# Antibody replacements against a bacterial EndoU nuclease domain

The surface this antibody Fv covers combines a largely nonpolar helical face, a loop bearing an acidic side chain, a short stretch of strand and a neighbouring loop beside the light chain. It belongs to an EndoU nuclease domain-containing protein from Bacteroidota.

Target sequence: MFPATWSNSKIMHAVSNVAINNQWVQQTGRAGAALTRSGHPVRFVVEGIYEGTKIRVIMTHTEIITAFTIR

Starting design: VH: EVQLVESGGSVVQPGRALRLSCAASGITFHFLGMYWVRQAPGKGLEWLGVIGIRPNYIYYADSVKGRFTISRDNSKNTLYLQMNSLRIEDTAVYYCAKIGFSGSSDFTRSIVWGQGTTVTVSS VL: QSVLTQPRSVSGSPGQSVTISCTGTSSDIGGYNYVSWYQQHPGKAPKFMIYDVSKRASGVPDRFSGSKSGNTASLIISGLQAEDEADYYCSSGRSDDGWVFGGGTQLTVL

Computed backbone of the complex, before any changes:
């Protein structure tokens, strides 16, 4: 859960900040490939801390799929 | 909701350069992967290139590679297409587009086109 | 230019249904659920109708529907009306995060 005091705008800023400023870890497909063997866009996990909150982002090169807080 | 508005289209001579802009309204622009697409008069749609969420992820169609450059300025919520060495066959309506993230916190997907800007290359 | 195959034209009478096909490969339509359909009246910009294979854009009537099977996507227009006479384009995501478009289909309402 994102902090209850965070607006939607702040949540998106926090998620974007994590996605831009942290290492992208490829989760699917061969290293450097655009697609998995089954034809889906390769996914990345990106984790970072924004204002004390640890956030995990699931994304492709062109879109953020989802994001959530972690321990 | 994201809205996209292209600008900068004009009439130019072959060999000239032109820069198109795509202004996005909405705080979520920096989350967006963005595309450029064009439609020549009486022809179908042609994909030109994509820029990813990180501005260093960029790919171009072979027809424009080396002549066109896509960039973005997230502080201005603006996508750019720099077109160099323009040819008569580059005459088209140019559109920007986004697929995916809608900019809401529920990550609802959306697909948005701009209204287009017209480039005419003629001598 | 395009790599998706659409029929050049289709026609139907008011009240009937027509289907416009859009055939690609496993690298686009077959591998992705990012098929979109666009309507374009003469002299106007394309209007977004269907996304993600089968989802209607805001304000699009229920008589427009989409589906796919294998490497072929379909736009189905039921209850044809005179205003549906237009060009229709499909598009799909590709393996390189690009798009691919169909060449367009001219729908005539007789």
């Amino acid at each position: 859960m994102f902090p209850a005091t965070w607006s939607n705008s702040k949540i998106m800023h926090a998620v974007s900040n994590v996605a831009i400023n942290n290492q992208w870890v490829q989760q699917t497909g061969r290293a450097g490939a655009a697609l998995t063997r089954s034809g889906h866009p390769v996914r990345f996990v990106v984790e970072g801390i924004y204002e004390g909150t640890k956030i995990r982002v699931i994304m492709t090169h062109t879109e953020i799929i989802t994001a959530f807080t972690i321990r | 909701e994201v809205q996209l508005v292209e600008s900068g289209g004009s009439v130019v001579q072959p060999g000239r350069a032109l820069r198109l802009s795509c202004a996005a309204s909405g705080i979520t622009f920096h989350f967006l992967g963005m595309y450029w697409v064009r439609q020549a008069p009486g022809k179908g749609l042609e994909w030109l290139g994509v820029i990813g969420i990180r501005p260093n992820y960029i790919y171009y169609a072979d027809s424009v590679k080396g002549r066109f450059t896509i960039s973005r300025d997230n502080s201005k919520n603006t996508l750019y297409l720099q077109m160099n060495s323009l040819r008569i066959e580059d005459t088209a309506v140019y559109y920007c587009a986004k697929i995916g993230f809608s900019g809401s916190s529920d990550f609802t997907r959306s697909i948005v086109w701009g209204q287009g800007t017209t480039v005419t290359v003629s001598s | 230019q395009s790599v998706l195959t659409q029929p050049r034209s289709v026609s139907g009478s008011p009240g009937q249904s027509v289907t416009i096909s859009c055939t690609g490969t496993s690298s686009d339509i077959g591998g992705y659920n990012y098929v979109s359909w666009y309507q374009q009246h003469p002299g106007k910009a394309p209007k977004f109708m269907i996304y993600d294979v089968s989802k209607r854009a805001s304000g699009v009537p229920d008589r427009f529907s989409g589906s796919k099977s294998g490497n072929t996507a379909s736009l189905i227009i039921s209850g044809l009306q005179a205003e549906d006479e237009a060009d229709y384009y499909c598009s799909s995501g590709r393996s390189d995060d690009g798009w691919v478009f169909g060449g367009g289909t001219q729908l005539t309402v007789l």

All structures and effects on binding here are computed, so they are plausible estimates rather than measurements. H: and L: mark the binder's heavy and light chains, each numbered sequentially, and residues without a prefix belong to the target. Each candidate is built on and compared with the current lead, the best design so far.

## The binder loops around target residues 61–63

What does H:p.Arg109Leu do in CDR-H3, where the arginine lies against Glu63 and forms a salt bridge with it?

Prediction: The candidate comes out behind, and the model cannot place it reliably. Leucine has no charge to offer Glu63, so the missing ion pair is a likely cause.

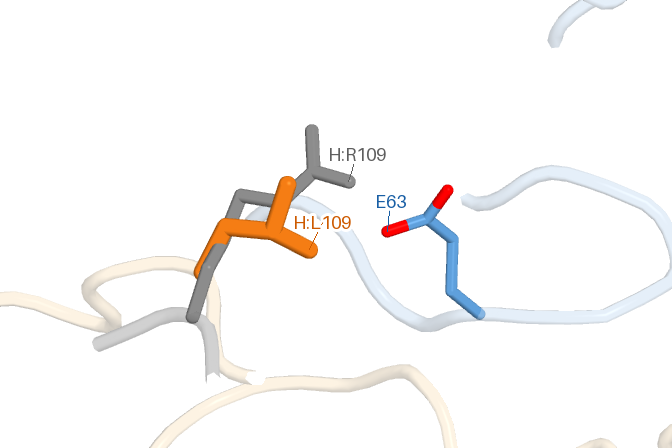
H:p.Arg109Leu beside Glu63, with the old side chain gray, the new one orange and target residues blue. Throughout, dashed lines are the polar contacts of just the one model drawn; the text counts only contacts that most of the models share.

How does H:p.Gly52His + L:p.Tyr32His fare? The CDR-H2 glycine only grazes His61 and Thr62, while the CDR-L1 tyrosine rests on Leu35, Gly39 and Pro41.

Prediction: The pair is damaging and leaves the binding geometry uncertain. Histidine might crowd the space at H:52 or cover less surface at L:32, but the effects cannot be separated.

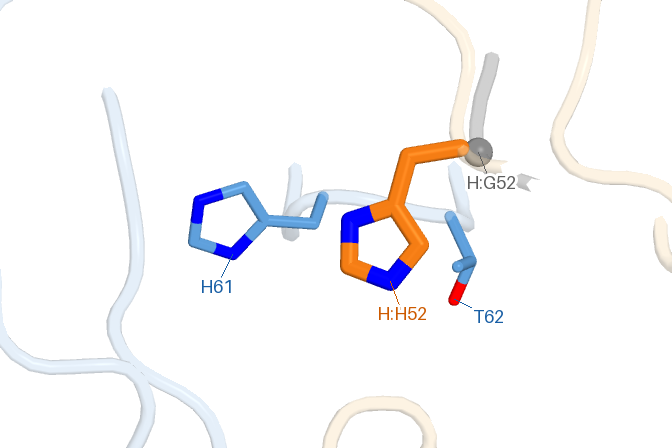
H:p.Gly52His with His61 and Thr62.

What follows from H:p.Tyr57Ser + L:p.Arg94Trp, when the CDR-H2 tyrosine leans on His61 and the CDR-L3 arginine has no lasting target contact?

Prediction: This candidate also falls behind, without a dependable docked structure. Losing the ring against His61 could be responsible, as could the bulky new tryptophan.

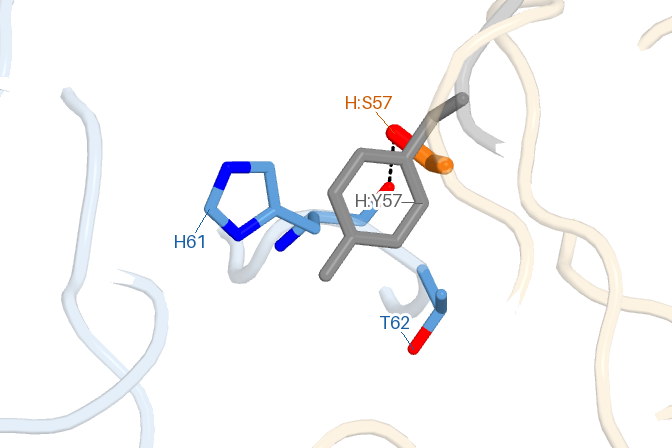
H:p.Tyr57Ser near His61 and Thr62.

## The helical face and its edge

What about H:p.Arg54Asp? This CDR-H2 arginine touches Trp24 and hydrogen-bonds to the backbone of Ala19, Ile20 and Asn22.

Prediction: The replacement is tolerated, but the lead stays as it is. Aspartate keeps the Trp24 contact and gives up the hydrogen bonds. Since even reversing the charge makes little difference, those bonds probably contribute little overall.

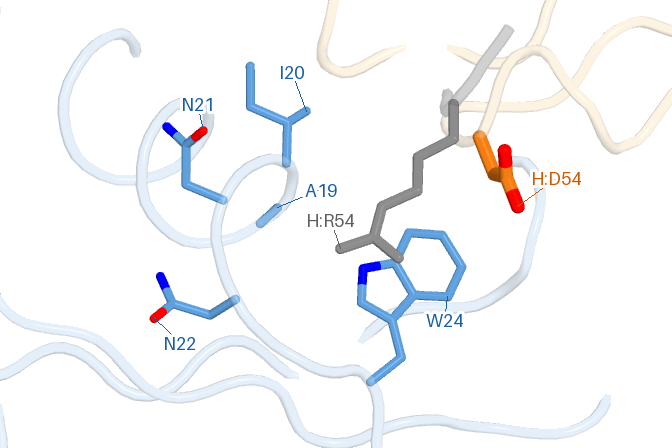
H:p.Arg54Asp among Ala19, Ile20, Asn22 and Trp24.

How does H:p.Phe31Val affect CDR-H1, where the ring sits against Met12, Ser16 and Ile64?

Prediction: It comes out far ahead and becomes the current lead. Valine contacts Ser16, Ile20 and Ile64. Elsewhere, L:Asp97 meets Ala34, and H:His30 loses its hydrogen bond to Ser16. A compact, branched side chain seems to fit between the helix and Ile64 better than a broad ring.

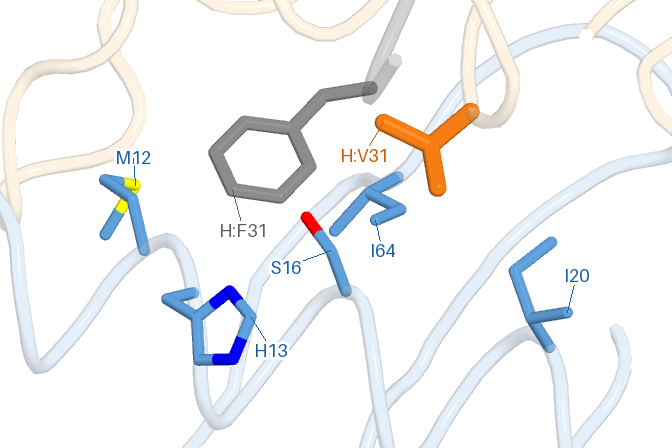
H:p.Phe31Val with Met12, Ser16, Ile20 and Ile64.

What happens with H:p.Arg54Gln + L:p.Asp97Glu? In the current lead, the arginine touches Trp24 and bonds to the Asn22 backbone, and the CDR-L3 aspartate lies against Ala34.

Prediction: Together they are advantageous, and both are carried forward. H:Gln54 stays on Trp24, L:Glu97 has no stable partner, and H:Val31 loses touch with Ile20. These contacts do not explain the gain, and neither replacement can be credited alone.

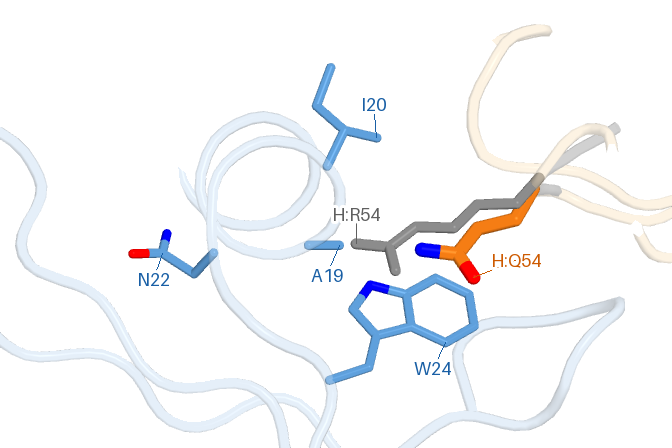
H:p.Arg54Gln near Ala19, Ile20, Asn22 and Trp24.

## CDR-H3 and CDR-H1 across the centre

What is the effect of H:p.Gly103Val, at a CDR-H3 glycine that just brushes Asn8 and Met12?

Prediction: It is severely damaging. Valine reaches Asn8, Ile11 and Met12, and H:Ile99 meets Glu63. However, H:Ser105 loses its Asn8 hydrogen bond and Ile11 contact, and H:Phe107 leaves Val15. The added bulk may displace neighbours that were already well seated.

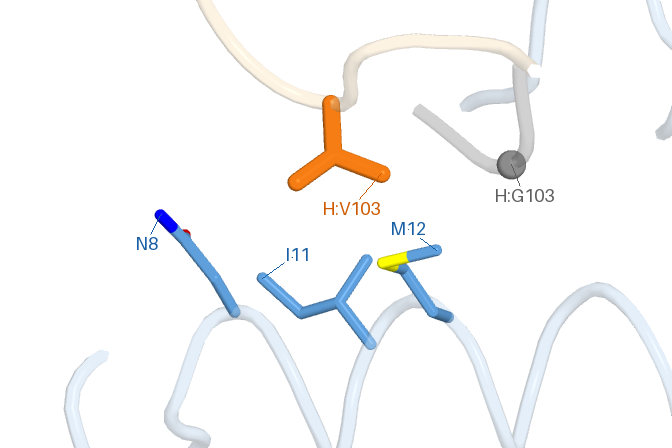
H:p.Gly103Val against Asn8, Ile11 and Met12, with the old binder laid onto the new pose.

Where does H:p.Arg109Glu lead, given the arginine's packing and salt bridge with Glu63?

Prediction: The candidate ends up far behind. Glutamate finds no steady contact, and H:Ser105 slips off Ile11. An acid here both removes the ion pair and probably repels Glu63. With the leucine result, this points to a need for positive charge.

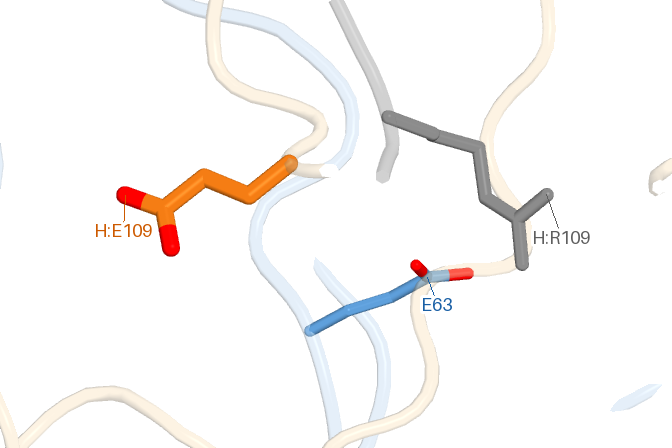
H:p.Arg109Glu beside Glu63.

What comes of H:p.Leu32Gly, at a CDR-H1 leucine that hardly reaches Thr62?

Prediction: The replacement is advantageous and joins the current lead. Glycine is just as marginal a contact, but its surroundings change. H:Thr28 hydrogen-bonds to Ser9, and both it and H:His30 settle on Met12. H:His30 leaves Ile20, and H:Ser105 releases Asn8 and Ile11. The benefit looks indirect, perhaps from a more flexible loop fitting along the helix.

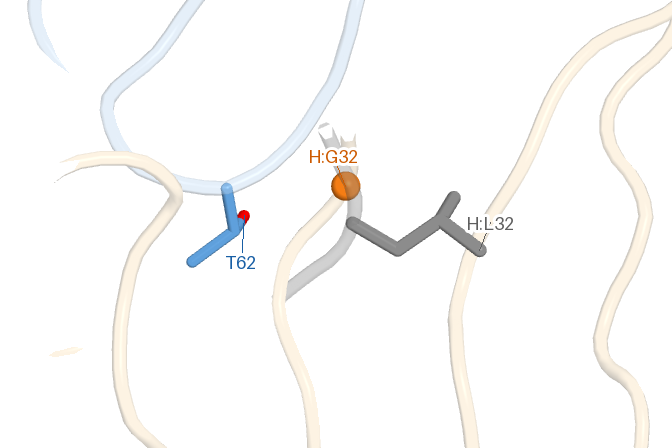
H:p.Leu32Gly next to Thr62.

How does H:p.Val31Phe fare in this setting? The valine now contacts Ser16, Ile20 and Ile64, and its backbone hydrogen-bonds to Ser16.

Prediction: Restoring the ring is strongly damaging. It touches Ser16, Ala19, Met59 and Ile64, but the backbone bond disappears, as does the bond from H:Thr28 to Ser9. Phenylalanine may hold the loop too far from the helix, in line with the earlier comparison at this position.

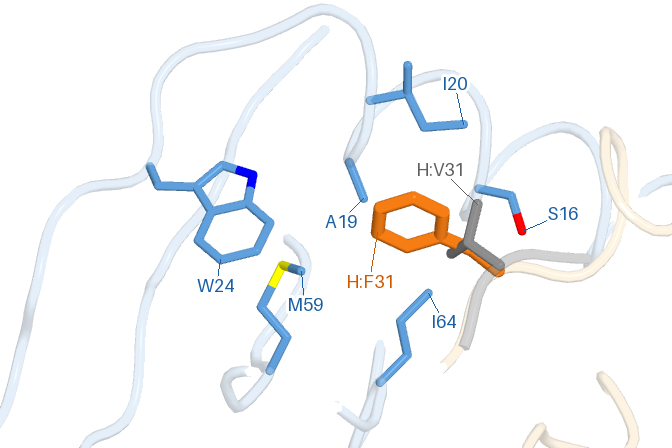
H:p.Val31Phe among Ser16, Ala19, Ile20, Met59 and Ile64.

What does H:p.Gly103Val do in the current lead, where the glycine skims Asn8, Ile11 and Met12?

Prediction: This time it is tolerated, though not adopted. Valine packs against those residues and makes a backbone hydrogen bond to Asn8, while H:Thr28 loses Ser9 and Met12. The H:Ser105 contacts it disrupted earlier are already gone, which may explain the milder result.

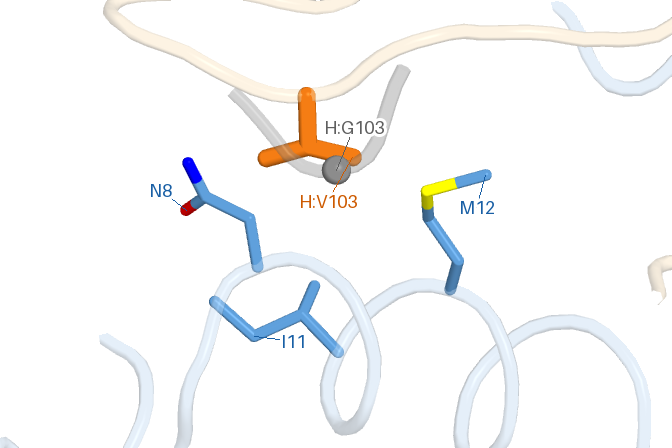
H:p.Gly103Val with Asn8, Ile11 and Met12.

Does H:p.Ile99Leu matter, at a CDR-H3 isoleucine resting on Glu63?

Prediction: The candidate draws level, and isoleucine stays. Leucine touches Thr62 instead, H:Val31 leaves Ile20, and H:Arg109 no longer packs against Glu63. The two isomers have similar size and chemistry, and apparently either can fill this space.

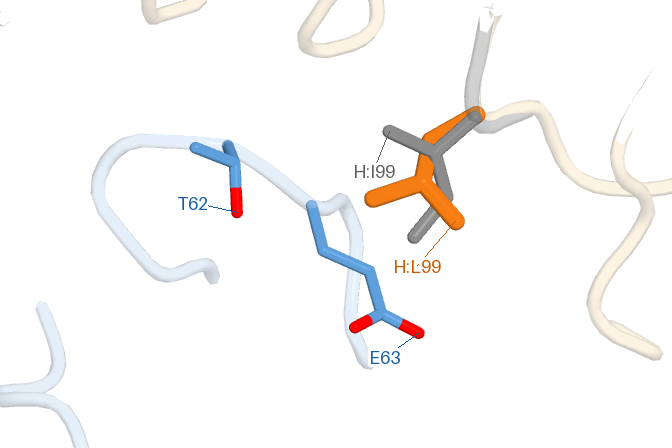
H:p.Ile99Leu beside Thr62 and Glu63.

What about H:p.Val31Ile + L:p.Glu97Thr? The valine bonds through its backbone to Ser16 and touches Ser16, Ile20 and Ile64, while the glutamate has no regular partner.

Prediction: The pair is tolerated and leaves the lead unchanged. Isoleucine preserves the valine's contacts, L:Thr97 reaches Leu35, and H:Tyr59 meets Ala34. Position H:31 seems able to hold a slightly larger branched side chain, although isoleucine is not tested alone.

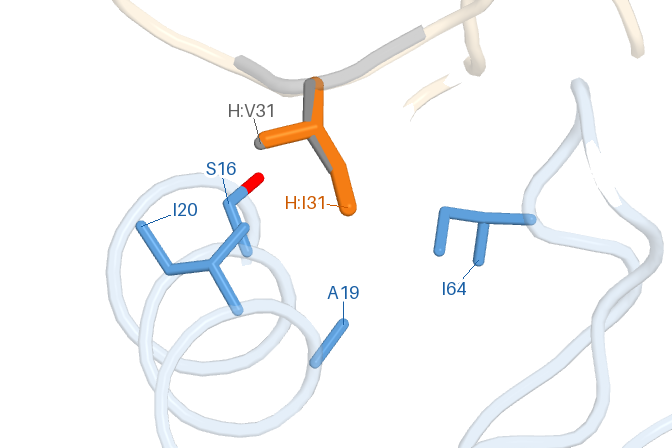
H:p.Val31Ile with Ser16, Ala19, Ile20 and Ile64.

## The target's strand and adjoining loop

How does H:p.Phe107His affect CDR-H3, where the ring lies among Phe2, Val15, Thr66 and Ala67?

Prediction: It comes out behind. Histidine retains only Thr66. L:Asp96 gains Thr62, but L:Tyr32 loses Gly39 and L:Tyr34 loses Pro41. A smaller, more polar ring is probably a poor match for this mostly hydrophobic patch.

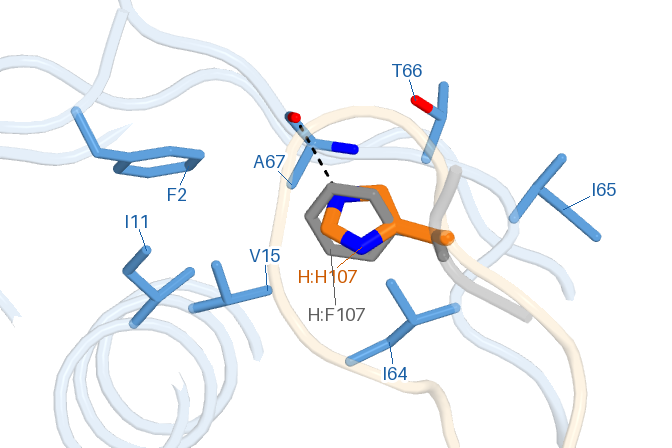
H:p.Phe107His near Phe2, Val15, Thr66 and Ala67.

What follows from H:p.Ile53Gly? This CDR-H2 isoleucine nestles against Trp24, His61, Thr62 and Glu63, and shares a backbone-to-backbone hydrogen bond with His61.

Prediction: The damage is large, and the binder shifts on the target. Glycine holds no steady contact, even through its backbone. H:Val31 gains Ala19, but H:Thr28 loses Ser9 and Met12, and H:His30 leaves Met12. The isoleucine side chain likely anchors the loop and keeps its backbone aligned for bonding.

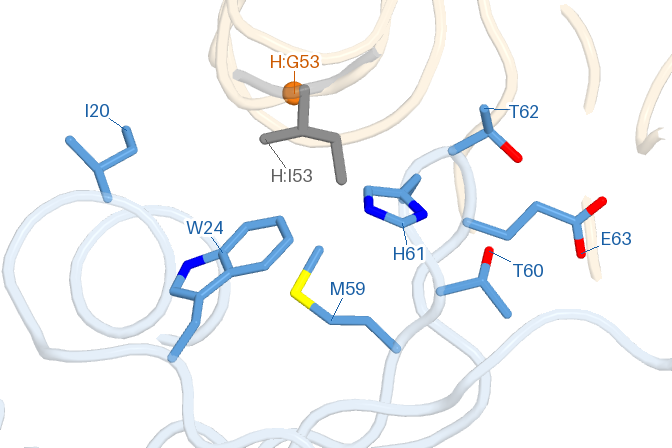
H:p.Ile53Gly with Trp24, His61, Thr62 and Glu63.

## Around Met12 and Leu35

What does H:p.His30Ile + H:p.Gly103Val bring, when the histidine rests on Met12 and the glycine lightly touches Asn8, Ile11 and Met12?

Prediction: There is no clear change, and neither is kept. H:Ile30 remains on Met12, while H:Val103 contacts Ile11 and Met12 and bonds to Asn8 through its backbone. H:Phe29 gains His13. Methionine's flexible, nonpolar side chain plausibly accepts either neighbour at H:30.

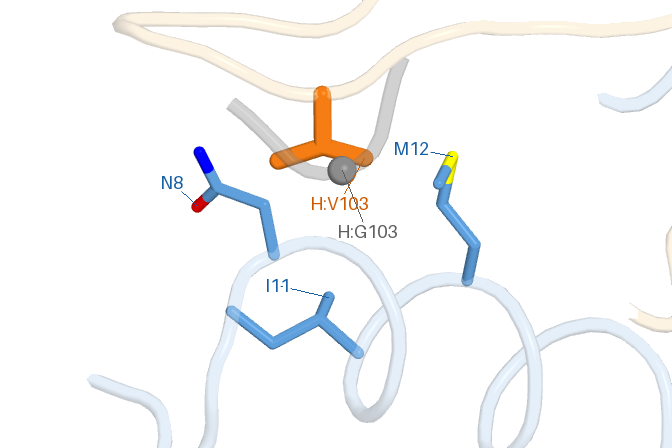
H:p.Gly103Val near Asn8, Ile11 and Met12.

How does H:p.Gly103Val + L:p.Glu97Thr fare, with the glycine at the fringe of Asn8, Ile11 and Met12 and the glutamate lacking a steady contact?

Prediction: The combination is tolerated, but does not displace the lead. Valine packs on those helix residues and forms its backbone bond to Asn8, and threonine touches Leu35. The extra contacts bring no evident benefit, perhaps because they are peripheral.

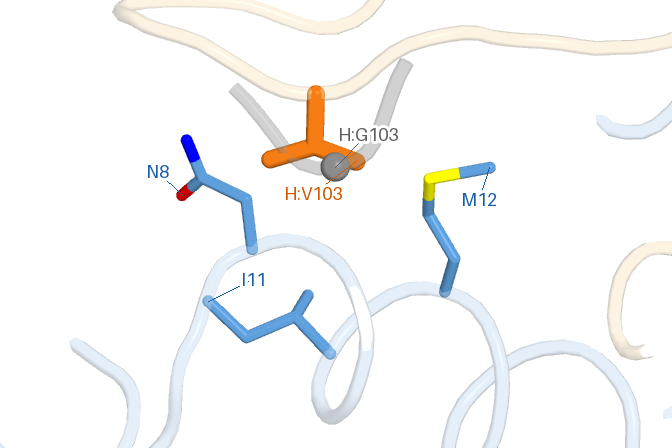
H:p.Gly103Val alongside Asn8, Ile11 and Met12.

## What this target wants from a binder

The best design overall carries H:p.Phe31Val + H:p.Leu32Gly + H:p.Arg54Gln + L:p.Asp97Glu. It comes out far ahead of the starting design in the prediction, and its interface is modelled with confidence.

Final design: VH: EVQLVESGGSVVQPGRALRLSCAASGITFHVGGMYWVRQAPGKGLEWLGVIGIQPNYIYYADSVKGRFTISRDNSKNTLYLQMNSLRIEDTAVYYCAKIGFSGSSDFTRSIVWGQGTTVTVSS VL: QSVLTQPRSVSGSPGQSVTISCTGTSSDIGGYNYVSWYQQHPGKAPKFMIYDVSKRASGVPDRFSGSKSGNTASLIISGLQAEDEADYYCSSGRSDEGWVFGGGTQLTVL

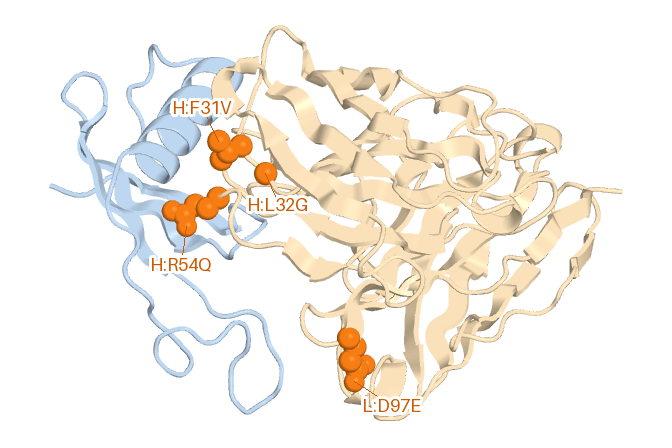
The whole final complex, with the target pale blue, the binder pale orange and side chains that differ from the start as orange spheres.

The predictions favor a positive charge at H:109 to pair with Glu63, isoleucine at H:53 between Trp24 and the His61–Glu63 loop, and a hydrophobic ring at H:107 over Phe2, Val15, Thr66 and Ala67. Along the helix, they favor a compact branched residue at H:31, against Ser16, Ile20 and Ile64, followed by glycine at H:32.

Supporting contacts in the model include backbone bonding from H:Gly33 to Thr62, H:Phe101 on Met12, Val15 and Ile64, and the light-chain tyrosines on the Ser38–Pro41 loop. H:Gly52, H:Tyr57, L:Tyr32 and L:Arg94 are prudent to keep, though they are tested only in pairs. Positions H:30, H:54, H:99 and L:97 appear more permissive.

The predictions argue against phenylalanine at H:31, glycine at H:53, histidine at H:107, and leucine or especially glutamate at H:109. Valine at H:103 is neutral at best and strongly damaging in one setting, so a new contact should be weighed against the neighbouring ones it may displace.